# A helical minibinder against SadH

The surface covered on SadH, a putative bacterial oxidoreductase, took in the face of a helix, a largely nonpolar stretch of β-strands and a loop at the end of the chain. The binder was an 81-residue design with three helices.

Target sequence: MSNSDRHDYTGKVAVITGAASGIGRSLALQLAERGAALALSDIDEMHLKETAELCRTTYGATVTAAVLDVADRSAFQDYADGVRSESGHVDMVFNNAGVALGVDVVDMTWEDFDWLMGINFGGVVNGSKAFLPHLIASGDGHLVNTSSVFGLIGIPSQSAYNAAKFGVRGFTEALRQEMKISRYPVTVTCVHPGV

Starting binder: SSEELREAYQELLQEMHDETKEEMLDVIENKTDDPEVHEEILEKFEEFQDVSEEAAQKGVPTQKMIDQFVDLLLVYLAITS

Predicted complex (target, then binder):
């Protein structure tokens, strides 16, 4: 693989959740620079639109933007099918959306716990299930699930965040083995920002 | 204390960087013998490691750390596809 091939995503369609900020925004901009077409989503409509416009004006990228709550299973499935229909194929999916919660367990509410788990863990499962058939159909799919360094070690006041990110790691590894054993054409990667 | 917590985090971060580096290099070696590919991914990992350690000393993620992590990830994904 030549150096230019390692930096060329022309012809690829990349789906990124959590694209309004942080890693998701950086993914969007750097994939646009490399020639990818983008399907971006976030709950933050204003900053999502800013990311999309930067990709278009800076790199001339083809970009769609959709408001999506990754915890909403039916909305995520409809979103995935819509992306496949409009783009014709889906080559990469970055399940990156996430939220933070810093609180000791003795003070944590069930509402905050369920909220974080639904997004940071549930959102990864929802996106993986929704997009996997389309990634398989591409013949060379990539599924990238964002965990954290906190998916590897426990940190005080981060119990819900740790639980979700440990869960992402476990879920993603099992899925990676399924794709390898059954010889589906999907590469599955769990990433730990901070390492 | 917060100083003790920060120091413990930095030590754990270094251990995780070392383990991640080994896992990444094992995957790359199974995909290609090209020494230019091996050198590029190693240089990008080391650059990311440097900015990650700087961000850890500041106690917050930096834009430079985020961008270097993403750059490393995109090169890794291209090699392993």
């Amino acid at each position: 693989m030549s150096n230019s091939d390692r930096h060329d995503y022309t012809g690829k369609v990349a789906v990124i959740t959590g694209a309004a900020s942080g890693i998701g925004r950086s993914l969007a901009l750097q994939l646009a620079e490399r020639g990818a077409a983008l399907a971006l989503s976030d709950i933050d409509e204003m900053h999502l639109k800013e990311t999309a416009e930067l990709c278009r004006t800076t790199y001339g990228a083809t970009v769609t933007a959709a408001v999506l709550d990754v915890a909403d299973r039916s909305a995520f499935q409809d979103y995935a099918d819509g992306v496949r229909s409009e783009s014709g194929h889906v080559d990469m999916v970055f399940n990156n959306a996430g939220v933070a919660l810093g609180v000791d367990v003795v003070d944590m509410t069930w509402e905050d716990f369920d909220w974080l788990m639904g997004i940071n863990f549930g959102g990864v499962v929802n996106g993986s299930k929704a997009f996997l058939p389309h990634l398989i159909a591409s013949g060379d799919g990539h599924l990238v699930n964002t965990s954290s360094v906190f998916g590897l070690i426990g940190i005080p006041s981060q119990s819900a965040y740790n639980a979700a990110k440990f869960g992402v790691r476990g879920f993603t590894e099992a899925l990676r083995q399924e794709m390898k054993i059954s010889r589906y054409p999907v590469t599955v990667t769990c990433v730990h920002p901070g390492v | 204390s917060s100083e003790e917590l920060r120091e413990a985090y930095q030590e754990l971060l270094q251990e995780m960087h070392d383990e991640t580096k080994e896992e990444m290099l094992d995957v790359i070696e199974n995909k290609t013998d090209d020494p230019e590919v091996h050198e590029e991914i190693l240089e990008k990992f080391e650059e990311f490691q440097d900015v990650s350690e700087e961000a850890a000393q500041k106690g917050v993620p930096t834009q430079k750390m985020i961008d270097q992590f993403v750059d490393l990830l995109l090169v890794y994904l291209a090699i392993t596809s």

Binder helix 3 lay across target Ile23, Leu27, Leu31, Phe94 and Val144. Helices 1 and 2 met the target's terminal loop at Gly194 and Val195, and helix 2 also reached target Arg6 and His7.

All structures and binding effects here were computed, and would need experiments to confirm them. Each trial mutated the binder and was compared with the parent sequence, the best design up to that point.

## Helix 3 and its neighbours

Trial 1 swapped Phe48 to Tyr and Leu74 to Arg into the starting design, and binding was predicted to suffer greatly. Leu74 had nestled against target Gln30, Leu31 and Arg34. Arginine lost Leu31 and brought a positive charge close to Arg34, a likely penalty despite a new hydrogen bond to Gln30. Tyr48 traded packing on the target's terminal loop for a hydrogen bond to the Gly194 backbone, and the pose shifted.

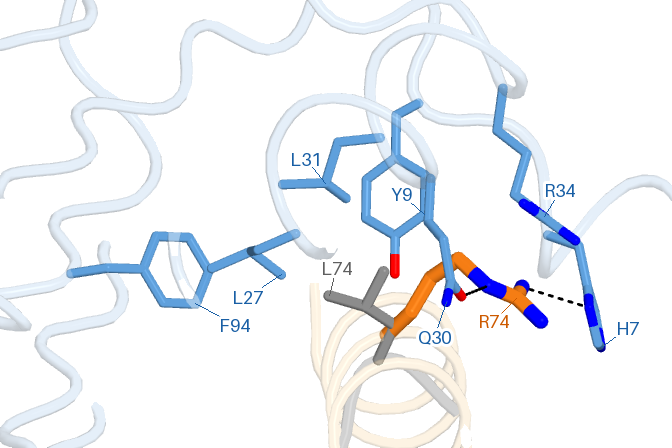
Leu74 to Arg near target Gln30, Leu31 and Arg34, with the old side chain gray, the new one orange and target residues blue. These views use one predicted model apiece and draw its polar contacts as dashes; a bond that most other predictions lack is treated as absent in the text.

In trial 2, the sequence containing Val37 to Trp and Leu77 to Thr was predicted to bind about as tightly as its parent. Trp37 still rested on target Arg6. In a shifted pose, the smaller Thr77 gave up target Phe94 and Thr189 but kept Val144 and met His142. Neither mutation was kept.

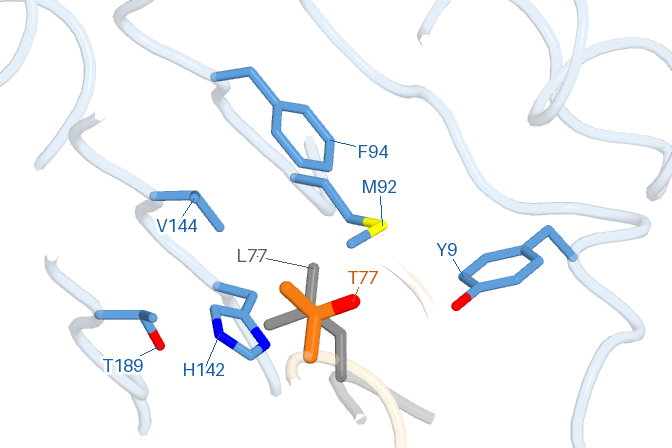
Leu77 to Thr among target Phe94, His142, Val144 and Thr189.

For trial 3, the model said Phe45 to Arg with Tyr76 to Trp weakened the interface severely. Phe45 had made no steady target contact, and Tyr76 had only grazed target Thr189. The mutant could not be placed reliably, so contacts offered no explanation, and the pair was dropped.

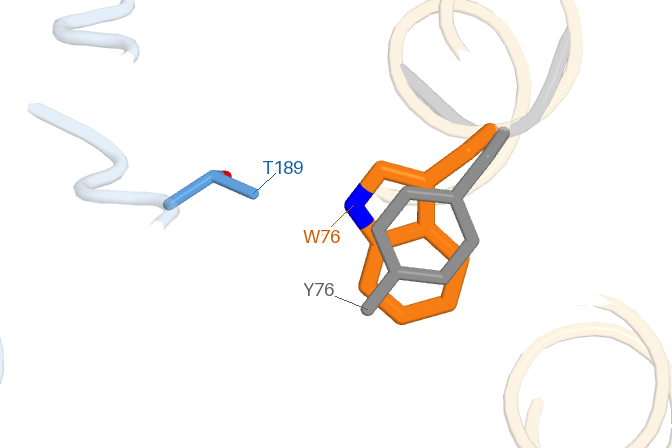
Tyr76 to Trp beside target Thr189.

Trial 4 introduced Asn30 to Glu and Ser81 to Gln, which boosted predicted binding. At the binder's tip, the longer Gln81 settled against target His142, which serine had hardly reached. Position 30, in helix 1, made no steady contact before or after. The extra reach may have helped, though neither mutation was tested alone. Both entered the parent sequence.

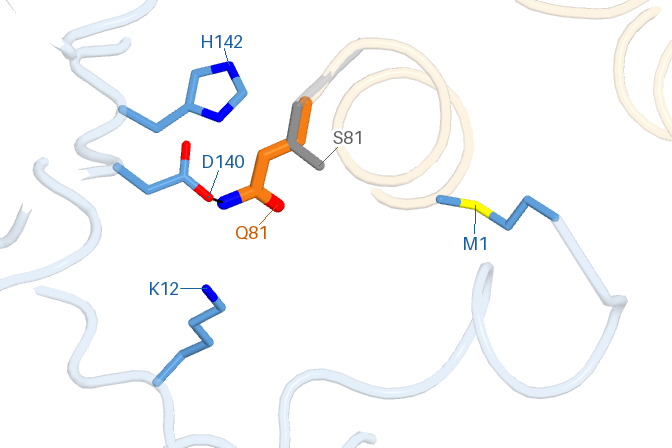
Ser81 to Gln near target Lys12, Asp140 and His142.

## Helix 2 and the adjoining surfaces

In trial 5, the sequence containing Glu40 to Phe and Lys44 to Glu was predicted to bind far more loosely. Glu40 had formed a salt bridge with target Arg6 and a hydrogen bond with His7. Phenylalanine could make neither, while Glu44 lost lysine's faint contact with His7. Removing those polar interactions plausibly contributed, and the parent stayed.

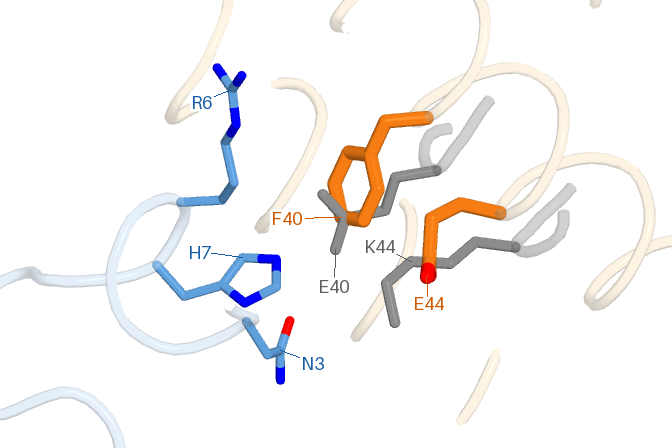
Glu40 to Phe and Lys44 to Glu near target Asn3, Arg6 and His7.

In trial 6, the model said Val37 to Leu with Leu73 to Phe weakened the interface. Leu37 stayed against target Arg6, and Phe73 spread from target Val191 onto Phe94, Val144 and Thr189. However, binder Leu77 lost Thr189 and Glu40 lost its bond to His7. The larger ring may have displaced its neighbours, and the pair was rejected.

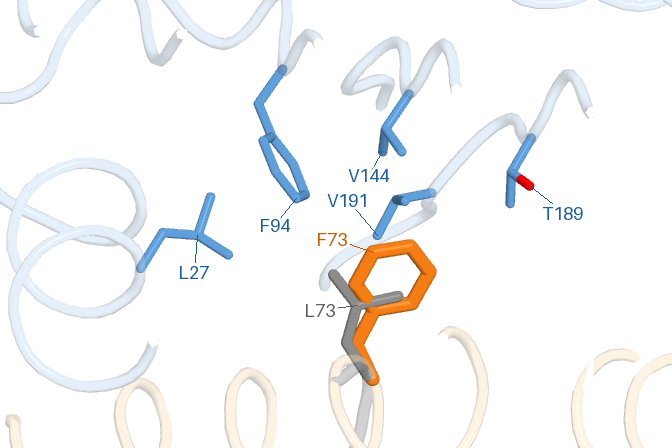
Leu73 to Phe against target Phe94, Val144, Thr189 and Val191.

Swapped into the parent in trial 7, Tyr9 to Phe and Ser52 to Asp sharply impaired predicted binding. Phe9 gained packing on target Ile153, but Asp52 lost serine's hydrogen bond to the Gly194 backbone. Aspartate normally cannot donate a hydrogen bond as a hydroxyl can, which may have mattered here.

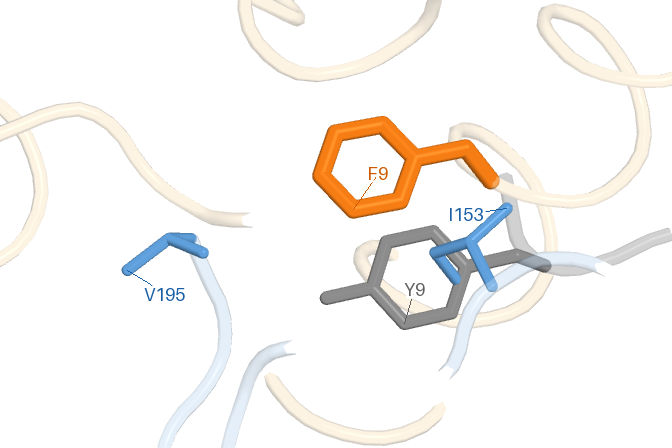
Tyr9 to Phe near target Ile153 and Val195, with the old binder laid onto the new pose.

## The target's strands, helix and terminal loop

Trial 8's sequence, containing Met16 to Phe and Leu77 to Met, showed essentially unchanged predicted affinity and was not adopted. Phe16 kept target Val149 and Leu152 while exchanging Ile153 for His192. Met77 held target Phe94, His142 and Val144, trading Thr189 for Met92. Together with the threonine result, this suggested that position 77 tolerated varied shapes.

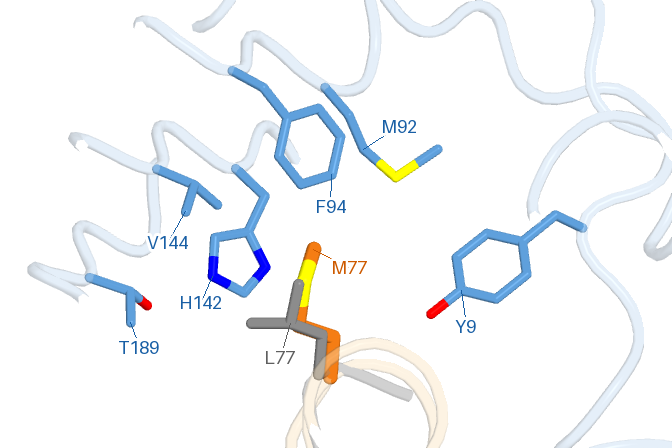
Leu77 to Met among target Met92, Phe94, His142 and Val144.

In trial 9, the model said Phe48 to Trp with Phe69 to Met left the interface about as strong, so the parent remained. Position 48 lost only a marginal contact with target Gly194. Met69 released target Val191 and His192 but retained Ile23 and Pro193, nonpolar partners that suit methionine.

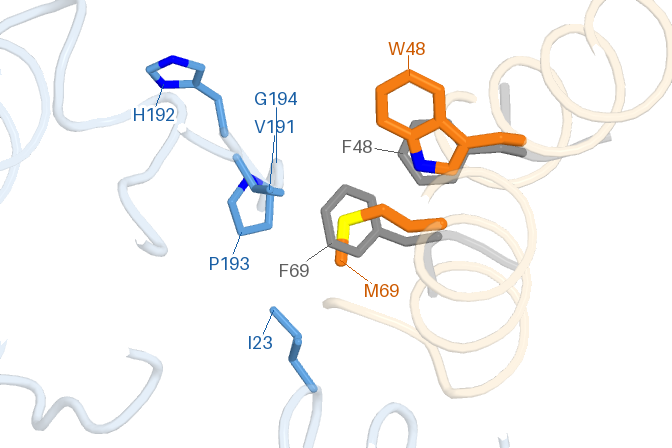
Phe69 to Met and Phe48 to Trp near target Ile23, Pro193 and Gly194.

Trial 10 brought in Glu36 to Asn and Val70 to Phe, and predicted binding fell steeply. Glu36 had only brushed target Asn3 and Arg6, and asparagine made no steady contact. Val70 had fitted against target Ser26, Leu27 and Gln30. Phenylalanine reached Ile23 instead of Gln30, and binder Ile66 came off target Gly22. The ring was perhaps too bulky for this junction between helices.

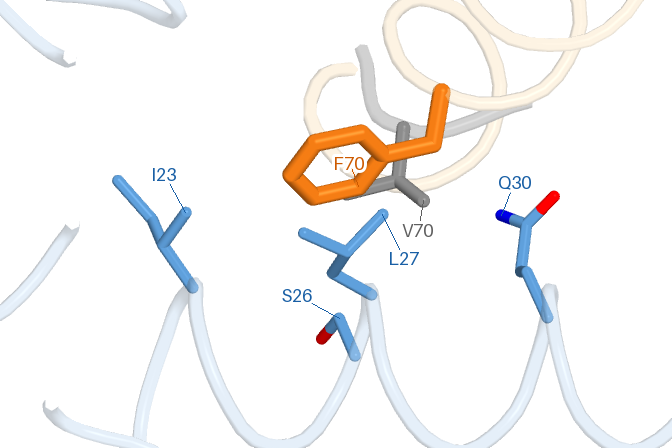
Val70 to Phe against target Ile23, Ser26, Leu27 and Gln30.

In trial 11, the sequence containing Lys44 to Met and Phe69 to Leu was expected to bind with much the same tightness, and was set aside. Met44 lost the faint contact with target His7. Like methionine before it, Leu69 kept just target Ile23 and Pro193, suggesting that an aromatic ring was optional there.

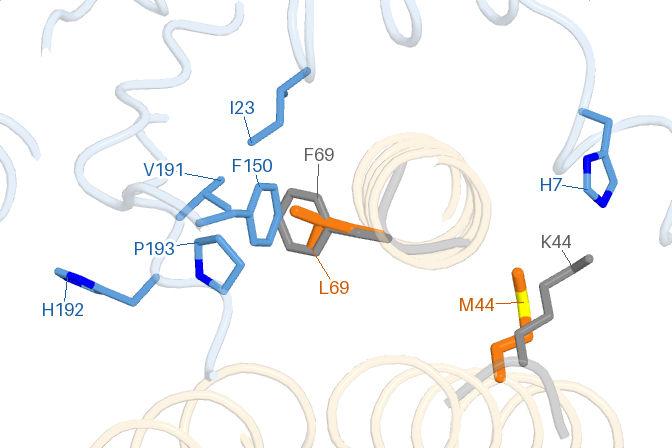
Phe69 to Leu and Lys44 to Met near target His7, Ile23 and Pro193.

For trial 12, the model said Arg6 to Leu with Thr80 to Ile strengthened the interface. Binder position 6 made no steady contact in either form. Thr80 had made none either, but isoleucine lay against target His142 and Thr187, extending nonpolar coverage of the strands. The pose also shifted: binder Met16 and Glu19 met target His192, and Glu19 formed a salt bridge with Arg169. Credit could not be divided between the mutations, and both joined the parent sequence.

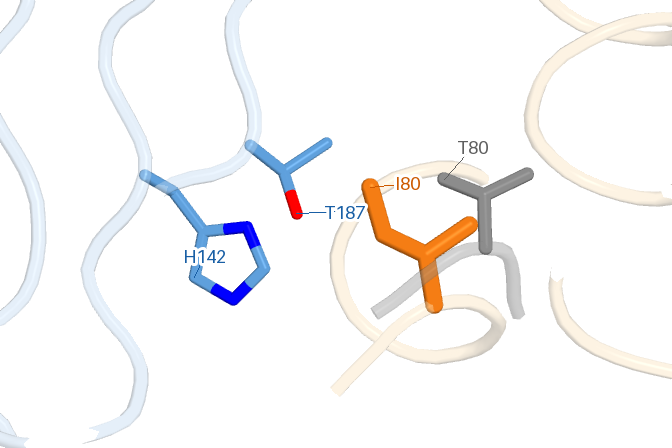
Thr80 to Ile beside target His142 and Thr187.

## Helix 1 and the loop before helix 3

Swapped in for trial 13, Glu30 to Asn and Pro61 to Leu impaired predicted binding. In the parent's new pose, Glu30 formed salt bridges with target Arg176 and Lys180, and Pro61 rested on target Val195. Neither replacement held a steady contact, and the binder moved, breaking Glu19's bridge to target Arg169. The parent was retained.

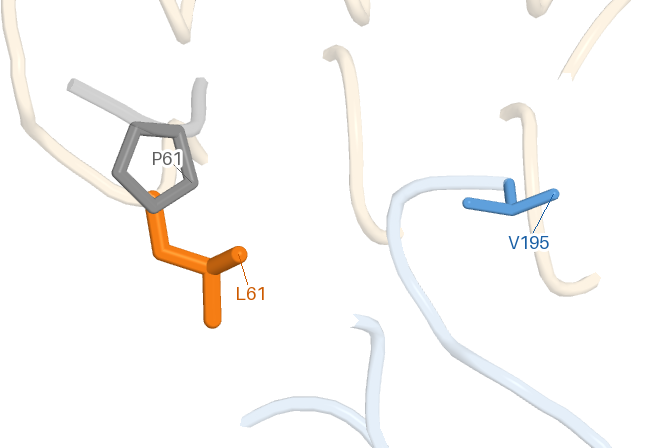
Pro61 to Leu near target Val195.

In trial 14, the sequence containing Met24 to Ile and Pro61 to Val was predicted to bind more loosely. Ile24 lost a slight contact with target Val191. Val61 left target Val195, and Glu19's bridge again broke as the pose shifted. Both Pro61 replacements behaved alike, suggesting that proline's rigid ring helped position this loop.

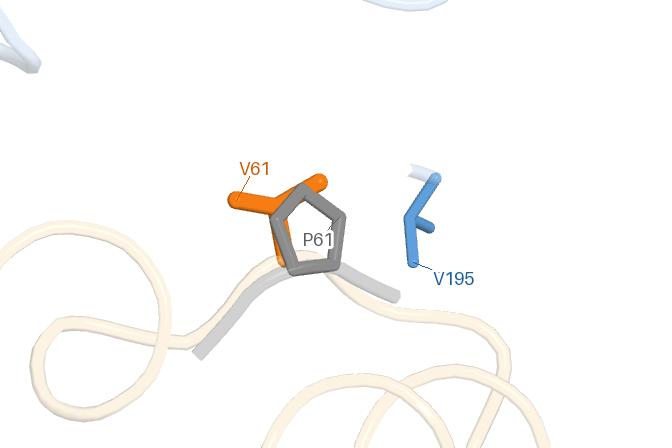
Pro61 to Val near target Val195.

In trial 15, the model said Met16 to Glu with Tyr76 to Arg weakened the interface greatly. Glu16 still touched target His192, but put a charge where nonpolar side chains had been tolerated. Tyr76 had by now been packing against and hydrogen-bonding to target Thr189, whereas arginine only skimmed that strand. The binder shifted, and Glu19 lost target Arg169 and His192.

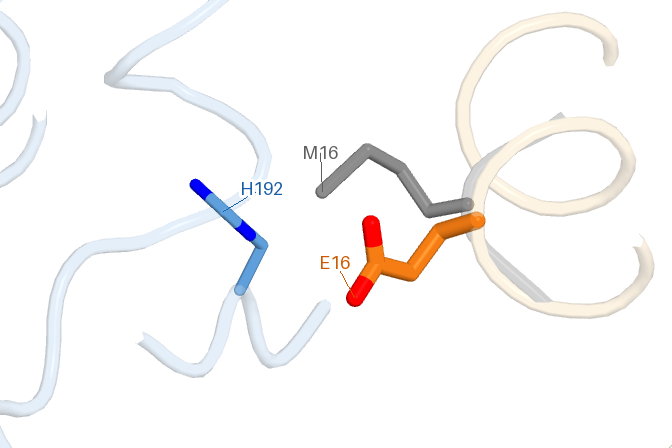
Met16 to Glu beside target His192, with the old binder laid onto the new pose.

## Both sides of the central interface

Trial 16 swapped in Leu12 to Phe and Leu74 to Gln, which lowered predicted affinity. Phe12 gained packing on target Val149. Gln74, however, lost target Leu31 and the backbone hydrogen bond to target Tyr9, and binder Asp71 lost its salt bridge to Arg34. Arginine had also forfeited Leu31, so position 74 appeared to need a nonpolar side chain.

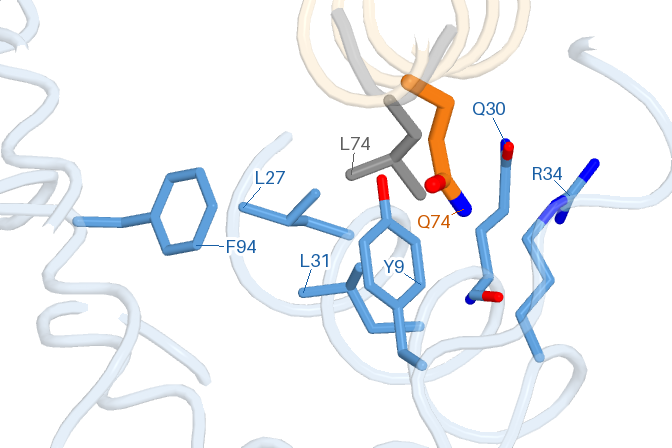
Leu74 to Gln near target Tyr9, Gln30, Leu31 and Arg34.

Trial 17's sequence, containing Glu40 to Tyr and Phe69 to Tyr, was predicted to bind about as tightly and was not carried forward. Tyr40 replaced the salt bridge to target Arg6 with a hydrogen bond, which phenylalanine could not have offered. Tyr69 kept target Ile23 and Pro193. As the pose shifted, binder Glu23 took over target Arg169 from Glu19.

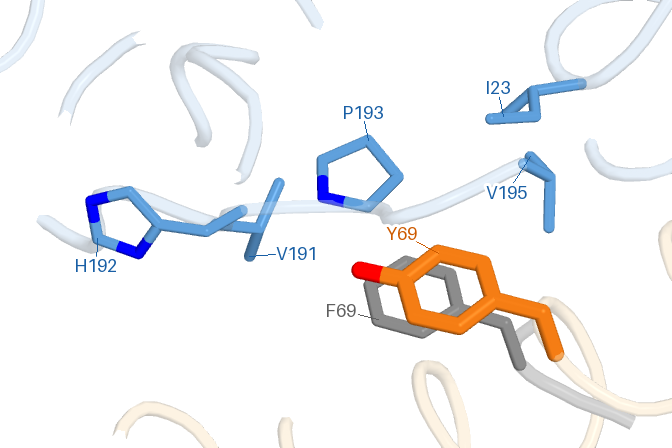
Phe69 to Tyr near target Ile23, Val191 and Pro193.

In trial 18, the model said Leu13 to Ile with Tyr76 to Gln weakened the interface. Ile13 moved from target Gly194 to Val149 and Val195, while Gln76 lost Thr189 altogether. The binder shifted, again separating Glu19 from target Arg169. Tyrosine's combination of ring and hydroxyl seemed hard to replace, although it was never mutated alone.

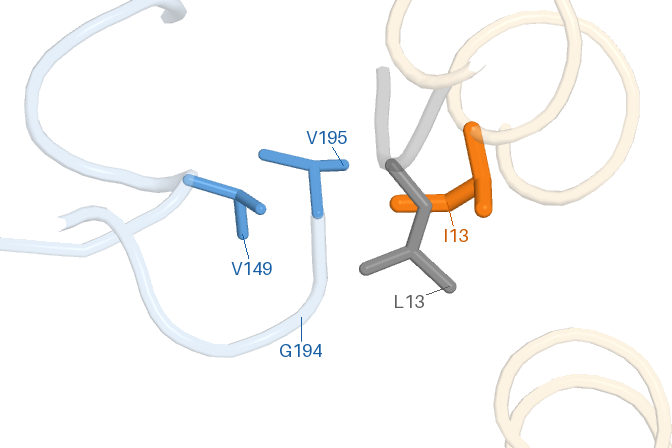
Leu13 to Ile near target Val149, Gly194 and Val195.

## What SadH asks of a binder

The best design came from trial 12 and carried Arg6 to Leu, Asn30 to Glu, Thr80 to Ile and Ser81 to Gln. It was predicted to bind better than the start, with a confidently modelled interface.

Final binder: SSEELLEAYQELLQEMHDETKEEMLDVIEEKTDDPEVHEEILEKFEEFQDVSEEAAQKGVPTQKMIDQFVDLLLVYLAIIQ

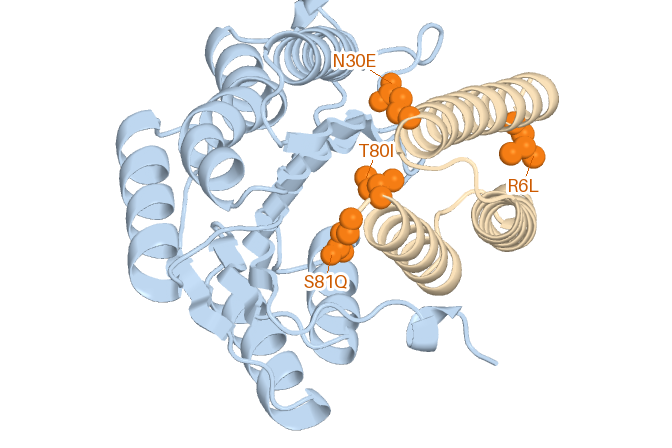
The final complex, with the target pale blue, the binder pale orange and side chains that differ from the start as orange spheres.

The predictions favored a mostly nonpolar helix 3, with compact Val70 and Leu74 against the target helix and Leu73 on the strands. They also favored Tyr76 at target Thr189, and Ile80 and Gln81 reaching His142. Position 69 accepted several side chains that covered target Ile23 and Pro193, and position 77 was similarly forgiving.

Around that core, the favored design placed Pro61 on target Val195 and a nonpolar residue at 16. Its glutamates at 19, 23 and 30 faced target Arg169, Arg176 and Lys180, and position 40 seemed to need a group able to hydrogen-bond with target Arg6.

Because mutations came in pairs, each individual preference remained an inference. With that caution, the predictions argued against bulky rings at 70 and 73, polar or positive side chains at 74, negative charge at 16 or 52, and replacing Pro61 or Tyr76.